Shaping a nanobody against a bacterial HicB-like antitoxin

The site on this bacterial HicB-like antitoxin posed a problem of mixed chemistry. Aromatic rings lay among acidic side chains on a surface built from helix, strand and loop, so a binder had to cover nonpolar area without cutting charged groups off from water or from a partner. No binding measurements entered this account, and every structure and effect in it was predicted.

Target sequence: MKLFNYTVILEPETDPEFKGYYNASVPALPGCFSYGASRQEALENIKEAILCYLEDLIKHGEAIPPDIIPDVEKVEVALK

Starting nanobody: EVQLVESGGGLVQAGGSLRLSCVASGISVSFSLMAWYRQPPGNERDWVATIVGDKTVYADSVKGRFTVSRDNAKNTLYLQMNSLEPEDTATYYCWDRGNDIWGQGTLVTVSS

Co-folded model of the target and the binder:
Amino acid sequence: MKLFNYTVILEPETDPEFKGYYNASVPALPGCFSYGASRQEALENIKEAILCYLEDLIKHGEAIPPDIIPDVEKVEVALK
Amino acid sequence: EVQLVESGGGLVQAGGSLRLSCVASGISVSFSLMAWYRQPPGNERDWVATIVGDKTVYADSVKGRFTVSRDNAKNTLYLQMNSLEPEDTATYYCWDRGNDIWGQGTLVTVSS
Repeated sequence: MKLFNYTVILEPETDPEFKGYYNASVPALPGCFSYGASRQEALENIKEAILCYLEDLIKHGEAIPPDIIPDVEKVEVALK
Repeated sequence: EVQLVESGGGLVQAGGSLRLSCVASGISVSFSLMAWYRQPPGNERDWVATIVGDKTVYADSVKGRFTVSRDNAKNTLYLQMNSLEPEDTATYYCWDRGNDIWGQGTLVTVSS
């Protein structure tokens, strides 16, 4: 068993038709996304999405990317 | 590379049925938020339906006539279109929200 850690960005869906849904993405794995009807479900689903993504990389002889931890900053802007 | 390829369009008589396919590569359709859109000739793209997990949402104009489904083993999204009307004439696109990627589209023409 090999353990891998990936940073996940979790965001609530803003579309009213998906009220309560969350999306999850993985900065180190472009194109690796999941969605769920709750924060918890989106987090569970991203684990499965990551596994599928990594298995596909291995199958094609590609390297497993290291984690990427984005810096997050708040900036203030004035709109006139 | 993420790619979406639609197929199954064609000419059909009013009242008829068609099933469109969208084969995905580079993503898994199982947990992706994906949608069908259509662009009538000379008009803007209109939303048709969205699927994520077990949830499907339809535009009012297609409710009861169109059904979205997927086959996870084939990594394919389907749009079953029944009771087609001339107003359904359009180029149909599948869309993957996560990557903001569109297919090239498949033309559906419904004749009266």

Residues were numbered sequentially along each chain, with no antibody numbering scheme. All mutations were in the binder, and each step was compared with the parent sequence, meaning the best design up to that point. The starting nanobody had no reliably modelled position on the target.

Step 1 was S32Y in CDR1, and relative to the parent sequence, predicted binding deteriorated. A small hydroxyl side chain became a large aromatic one, but neither version docked convincingly, so no contact could explain the loss.

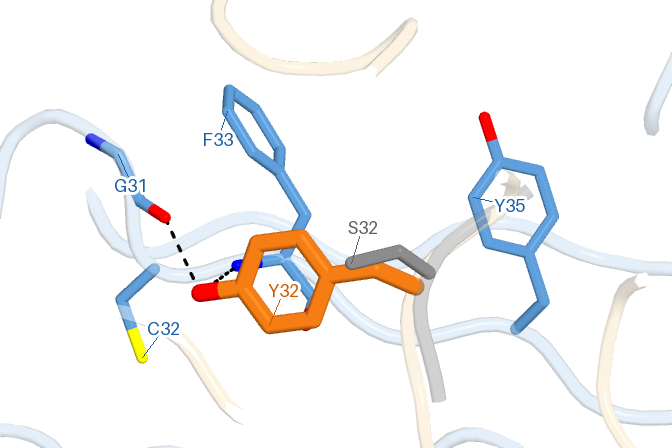
S32Y near target G31, C32, F33 and Y35, with the old side chain in gray, the new one in orange and target residues in blue. The close-ups each come from a single predicted structure, whose polar contacts are dashed; a bond that most other predictions lack is treated as absent in the text.

With K55D in CDR2, the binder was expected to bind about as tightly. Reversing the charge left its placement uncertain, and the mutation was not kept.

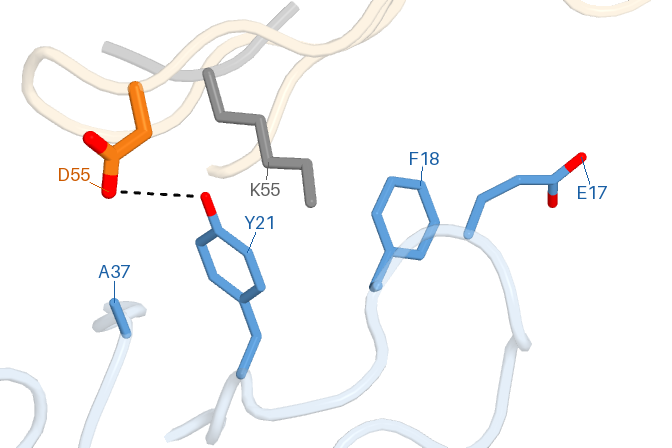
K55D near target E17, F18, Y21 and A37.

When the binder underwent G98V in CDR3, its complex was predicted to form less readily. Valine restricts a backbone that glycine leaves flexible, though without a dependable model the cause remained open.

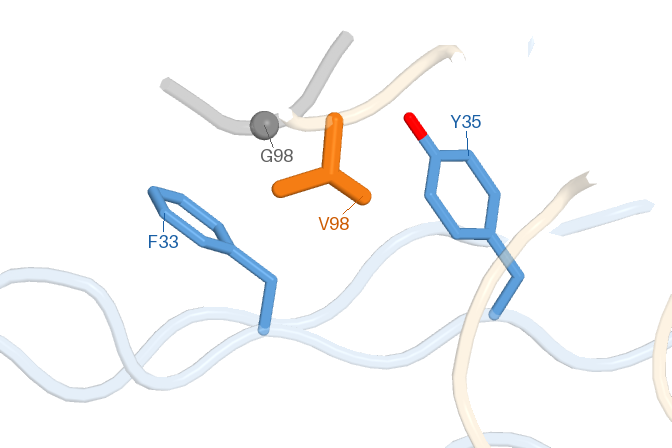
G98V near target F33 and Y35.

Step 4 introduced T50R in CDR2, and computed binding stayed about the same. The long, positive side chain did not settle the binder on this acidic target, and T50 was retained.

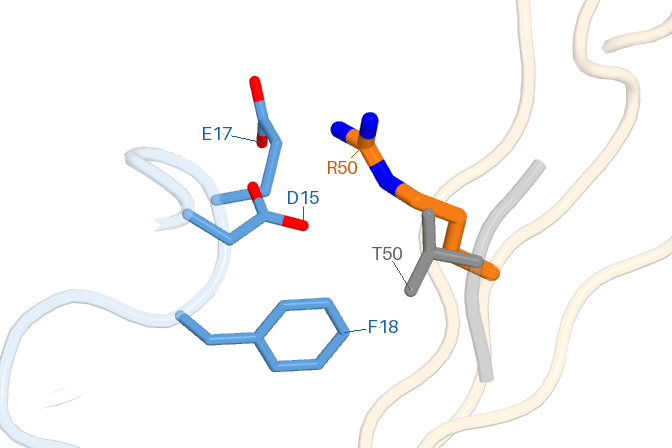
T50R near target D15, E17 and F18.

With R97Y in CDR3, the binder was expected to bind less tightly. A positive charge was traded for a ring, again with no trustworthy contacts to interpret.

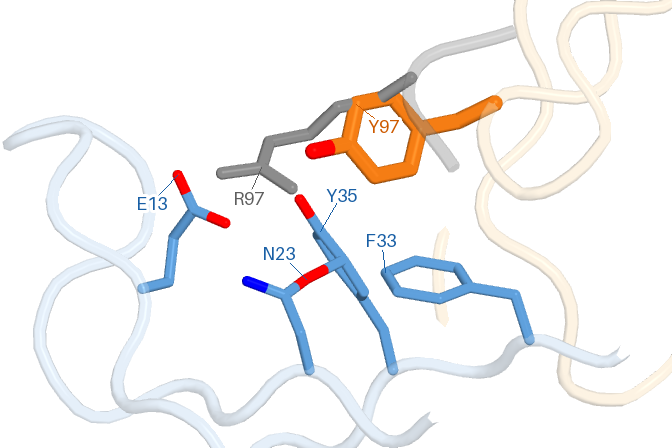
R97Y near target E13, N23, F33 and Y35.

When L33V, T50N, R97S and G98D were made together across the three CDRs, the complex was predicted to form less readily. The set shortened two side chains and made CDR3 more negative. Docking remained unresolved, and no single mutation could be blamed.

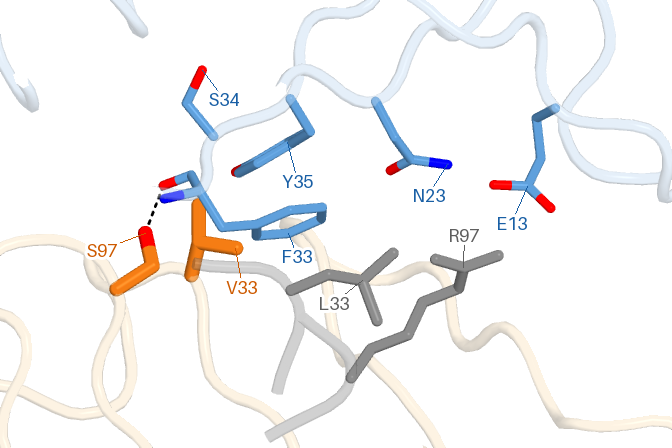
L33V and R97S near target E13, N23, F33, S34 and Y35.

Step 7 was V52F in CDR2, and predicted binding declined. The larger hydrophobic side chain gave no well-defined interface, leaving the decline unexplained.

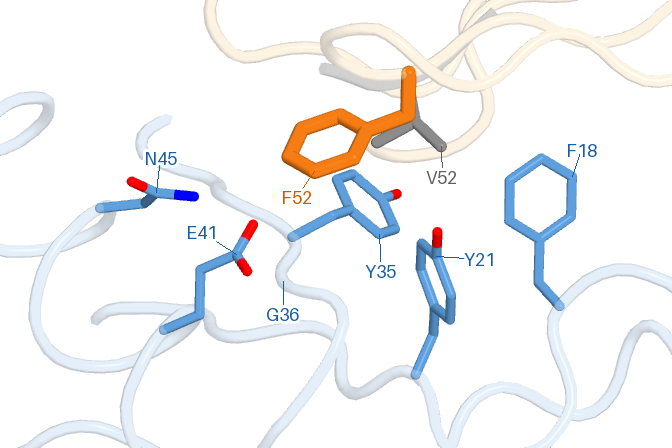
V52F near target F18, Y21, Y35, G36, E41 and N45.

With L33M, T50Q, R97L and G98A, the binder was expected to bind less tightly. This combination stripped the positive charge from position 97 and, like the parent sequence, found no clear place on the target.

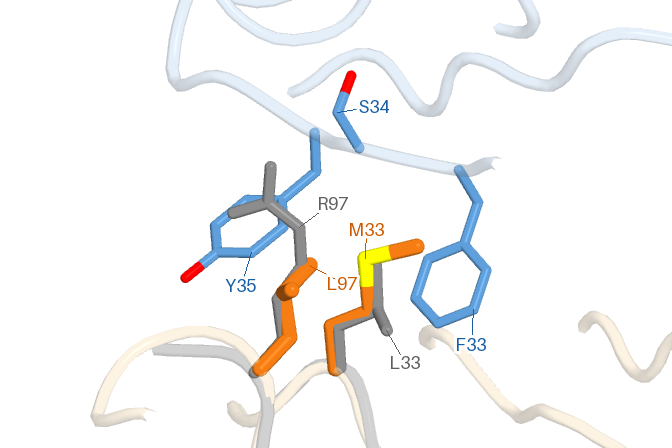
R97L and L33M near target F33, S34 and Y35, with the old binder laid onto the new pose.

When the binder took on F31T, V52T, K55R and G98I, its complex was predicted to form less readily. Two hydrophobic side chains became polar, but the model was too uncertain to apportion the loss. The starting nanobody remained the parent sequence.

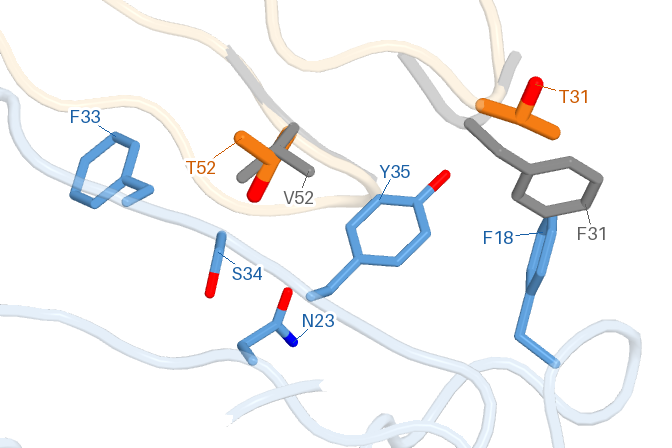
F31T and V52T near target F18, N23, F33, S34 and Y35, with the old binder laid onto the new pose.

Step 10 was L33W in CDR1, and predicted binding improved. The binder now took up a defined position, with W33 resting against target E13, F18 and Y35. The broad indole ring probably spanned the two aromatic residues better than leucine, valine or methionine could. This variant became the parent sequence.

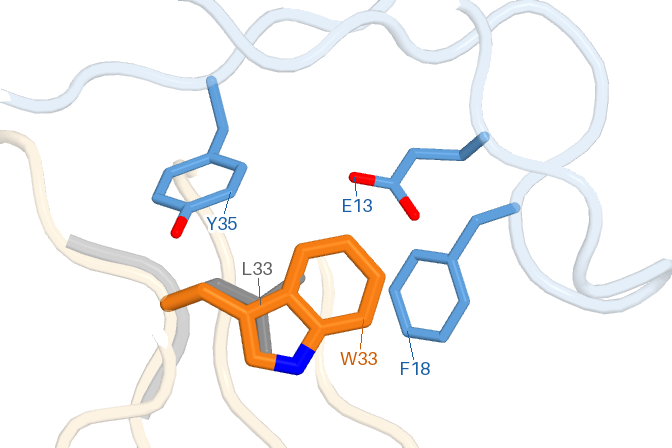
L33W near target E13, F18 and Y35.

With S32A in CDR1 and G98A in CDR3, the binder was expected to bind far less tightly. S32 had only grazed target Y35, and G98 had lightly brushed target F33 and Y35, yet the defined placement vanished. Such faint contacts hardly explained the result; the lost hydroxyl or the added methyl at position 98 may have disturbed the loops. Both mutations were discarded.

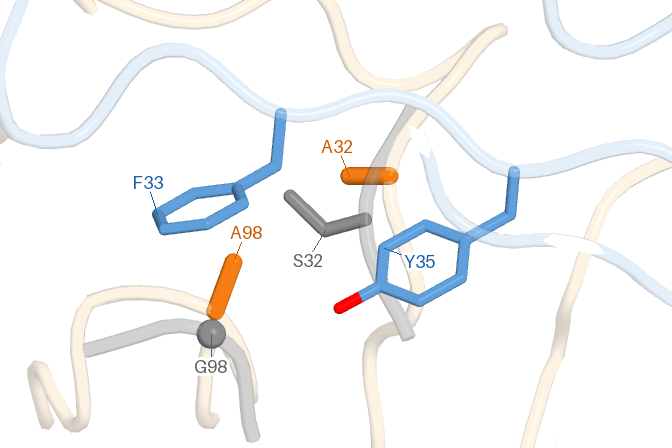
G98A and S32A near target F33 and Y35.

When the binder underwent F31L in CDR1, its complex was predicted to form more readily. Leucine lay against the same helical target residues as phenylalanine had, N45, E48 and A49. Elsewhere, binder K55 gained a salt bridge to target E17, and the backbone of binder G98 gained a hydrogen bond to target Y35. The smaller side chain may have let the binder seat more closely, and L31 was carried forward.

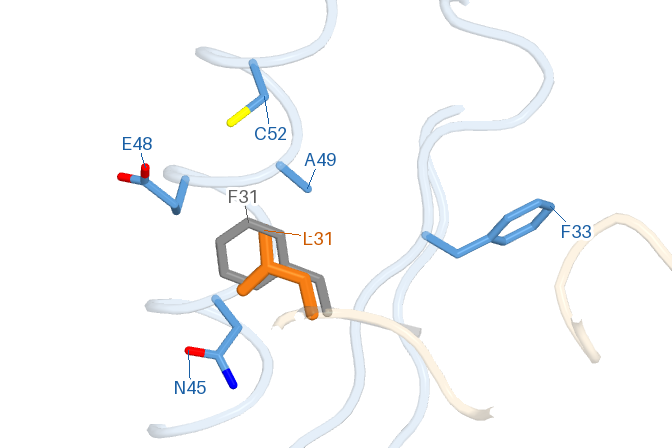
F31L near target F33, N45, E48, A49 and C52.

Step 13 combined K55N in CDR2 with R97I in CDR3, and predicted binding deteriorated sharply. K55 had lain along target E17, F18 and Y21, bonding to both the backbone and the carboxylate of E17, while R97 had formed a salt bridge with target E13. The variant could no longer be placed reliably. Losing both positive charges beside an acidic loop was a plausible cause, though their shares could not be separated. The parent sequence stood.

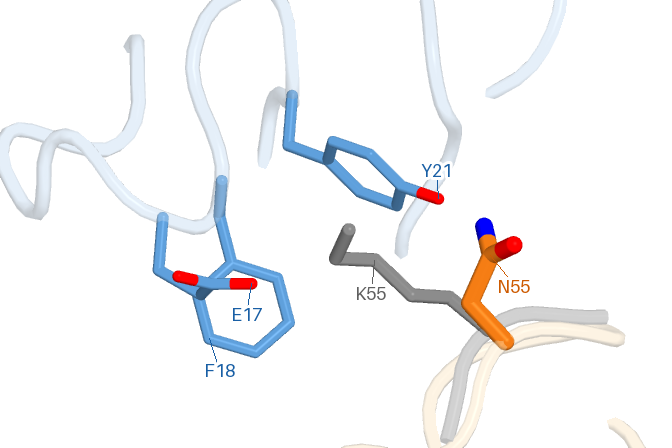
K55N near target E17, F18 and Y21, with the variant laid onto the earlier design's pose.

With S30Y in CDR1 and R97K in CDR3, the binder was expected to bind more tightly. S30 had made no lasting contact, whereas Y30 reached target E48, leaning on it and forming a hydrogen bond. K97 preserved the salt bridge to target E13. The backbone of binder L31 also gained a hydrogen bond to target S34, while binder K55 lost its salt bridge to target E17. Neither mutation was tested alone, and both entered the parent sequence.

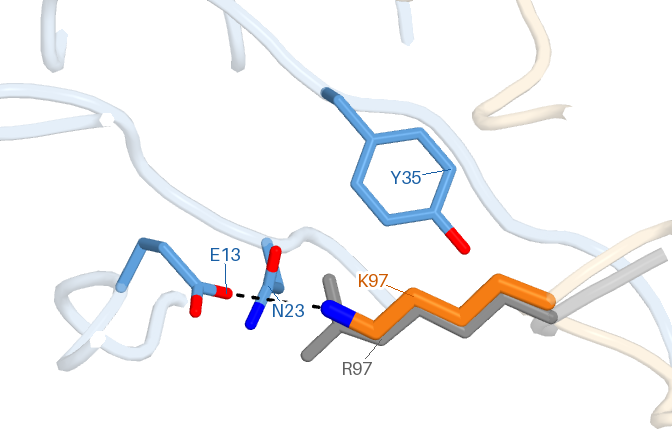
R97K near target E13, N23 and Y35.

When the binder received S28W and S32Y in CDR1 along with G53I and D54E in CDR2, its complex was predicted to form more readily. S28 had just skimmed target C52, but W28 covered C52, Y53 and D56 on the helix. Y32 replaced a glancing contact with target Y35 by lying on target F33 and hydrogen bonding to the backbone of target G31 and F33. I53 met target Y35, where glycine had no steady contact, and position 54 stayed clear of the target. Binder W33 added a contact with target D15, and binder G98 lost its hydrogen bond.

All four mutations were kept, with the credit shared. S32Y alone had been unfavorable in step 1, which suggested that its value depended on the surrounding residues.

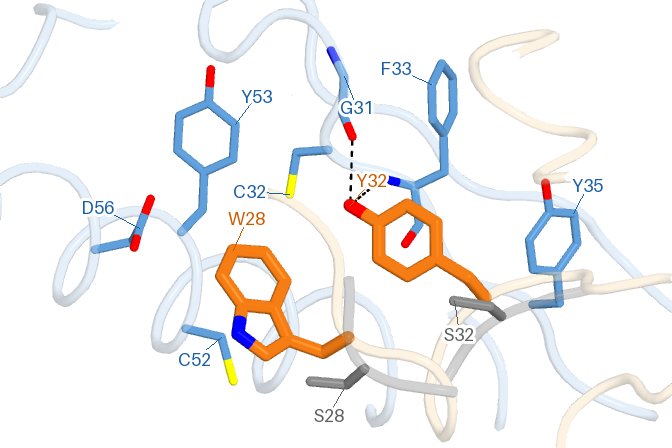
S28W and S32Y near target G31, C32, F33, Y35, C52, Y53 and D56.

Step 16 paired Y32F in CDR1 with V52Y in CDR2, and predicted binding fell steeply. The model no longer held a clear orientation. F32 lacked the hydroxyl that Y32 could offer the target backbone, while Y52 put a large ring where valine had nestled among target F18, Y21 and Y35. Crowding would also fit the earlier V52F result, but either mutation could have been responsible. Neither was kept.

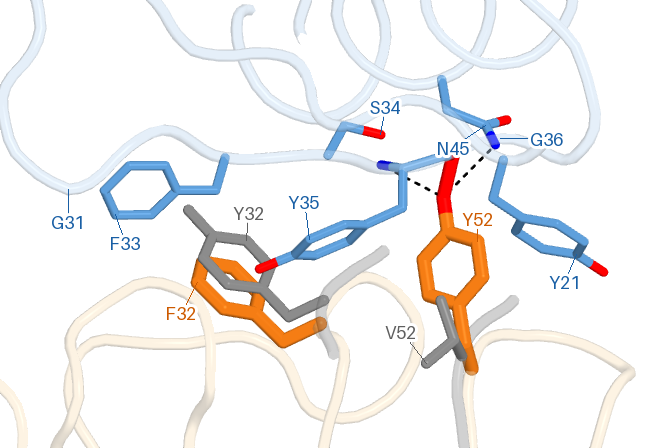
V52Y and Y32F near target Y21, G31, F33, S34, Y35, G36 and N45.

With I53R in CDR2, the binder was expected to bind less tightly. Arginine lay against target N45, giving up the contact that isoleucine had made with target Y35. Binder L31 lost touch with N45, and binder N99 lost its hydrogen bond and packing with target G31. The long, charged side chain appeared to unsettle the wider interface, so I53 stayed.

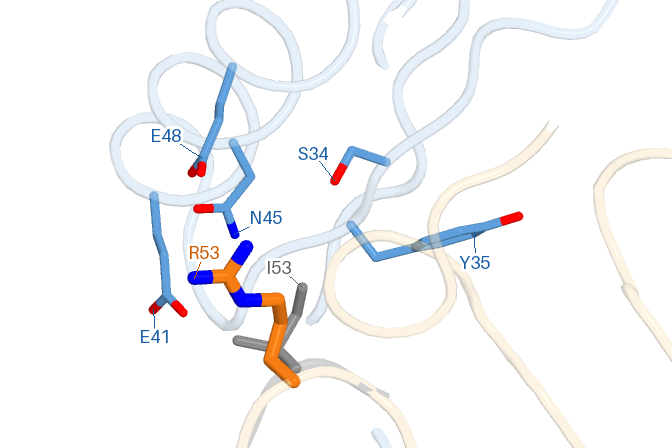
I53R near target S34, Y35, E41, N45 and E48.

When the binder underwent Y32R in CDR1, its complex was predicted to form much less readily. Arginine still lay on target F33 and bonded to its backbone, but the hydrogen bond to target G31 was gone. Binder N99 also lost its bond to G31, and binder W28 slipped off target Y53 and D56. The rigid phenol of tyrosine had probably helped hold the neighboring contacts in place, and the mutation was rejected.

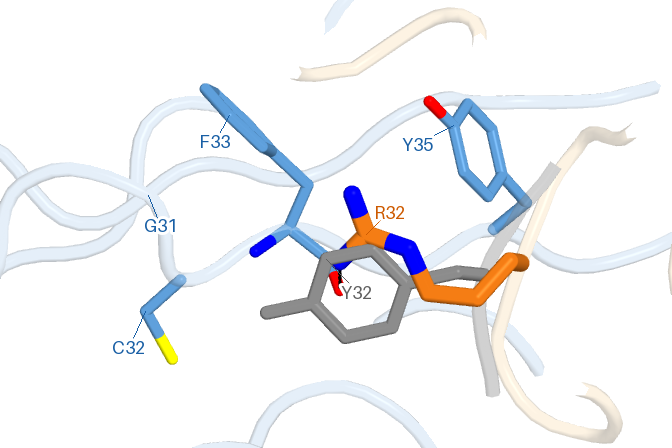
Y32R near target G31, C32, F33 and Y35.

The best design came from step 15 and carried S28W, S30Y, F31L, S32Y, L33W, G53I, D54E and R97K. It had a confidently modelled interface and was predicted to bind far better than the starting nanobody.

Final sequence: EVQLVESGGGLVQAGGSLRLSCVASGIWVYLYWMAWYRQPPGNERDWVATIVIEKTVYADSVKGRFTVSRDNAKNTLYLQMNSLEPEDTATYYCWDKGNDIWGQGTLVTVSS

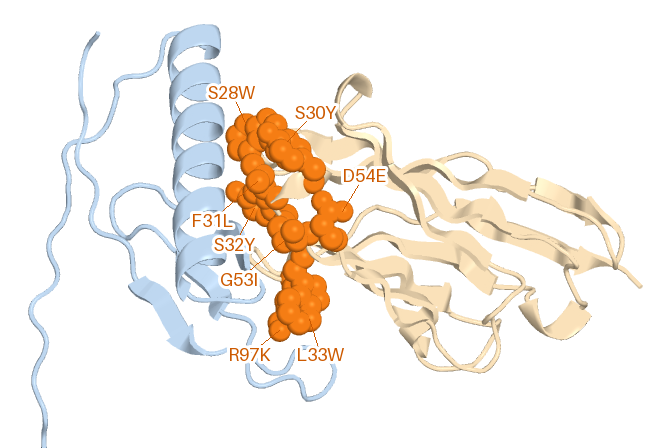
The whole final complex, with the target in pale blue, the binder in pale orange and side chains that differ from the start as orange spheres.

The predictions favored an interface carried mainly by a ring-rich CDR1. Binder W33 bridged target F18 and Y35, and Y32 combined packing on target F33 with hydrogen bonds to the target backbone. Along the target helix, leucine was preferred to phenylalanine at binder position 31, accompanied by Y30 against target E48 and W28 over target C52, Y53 and D56, although those two were never tested singly. In CDR2, the models favored compact hydrophobic side chains, V52 and I53, against the target's aromatic patch, with T50 and V57 also touching target F18. Binder K97 supplied a positive partner for target E13, K55 bonded to the backbone of target E17, and N99 bonded to that of target G31.

The predictions argued against arginine at binder positions 32 and 53 and against removing the positive charges at 55 and 97 together. Every variant with a ring at 52 or a replacement for G98 also fared worse, though several of these carried other mutations or lacked a reliable model.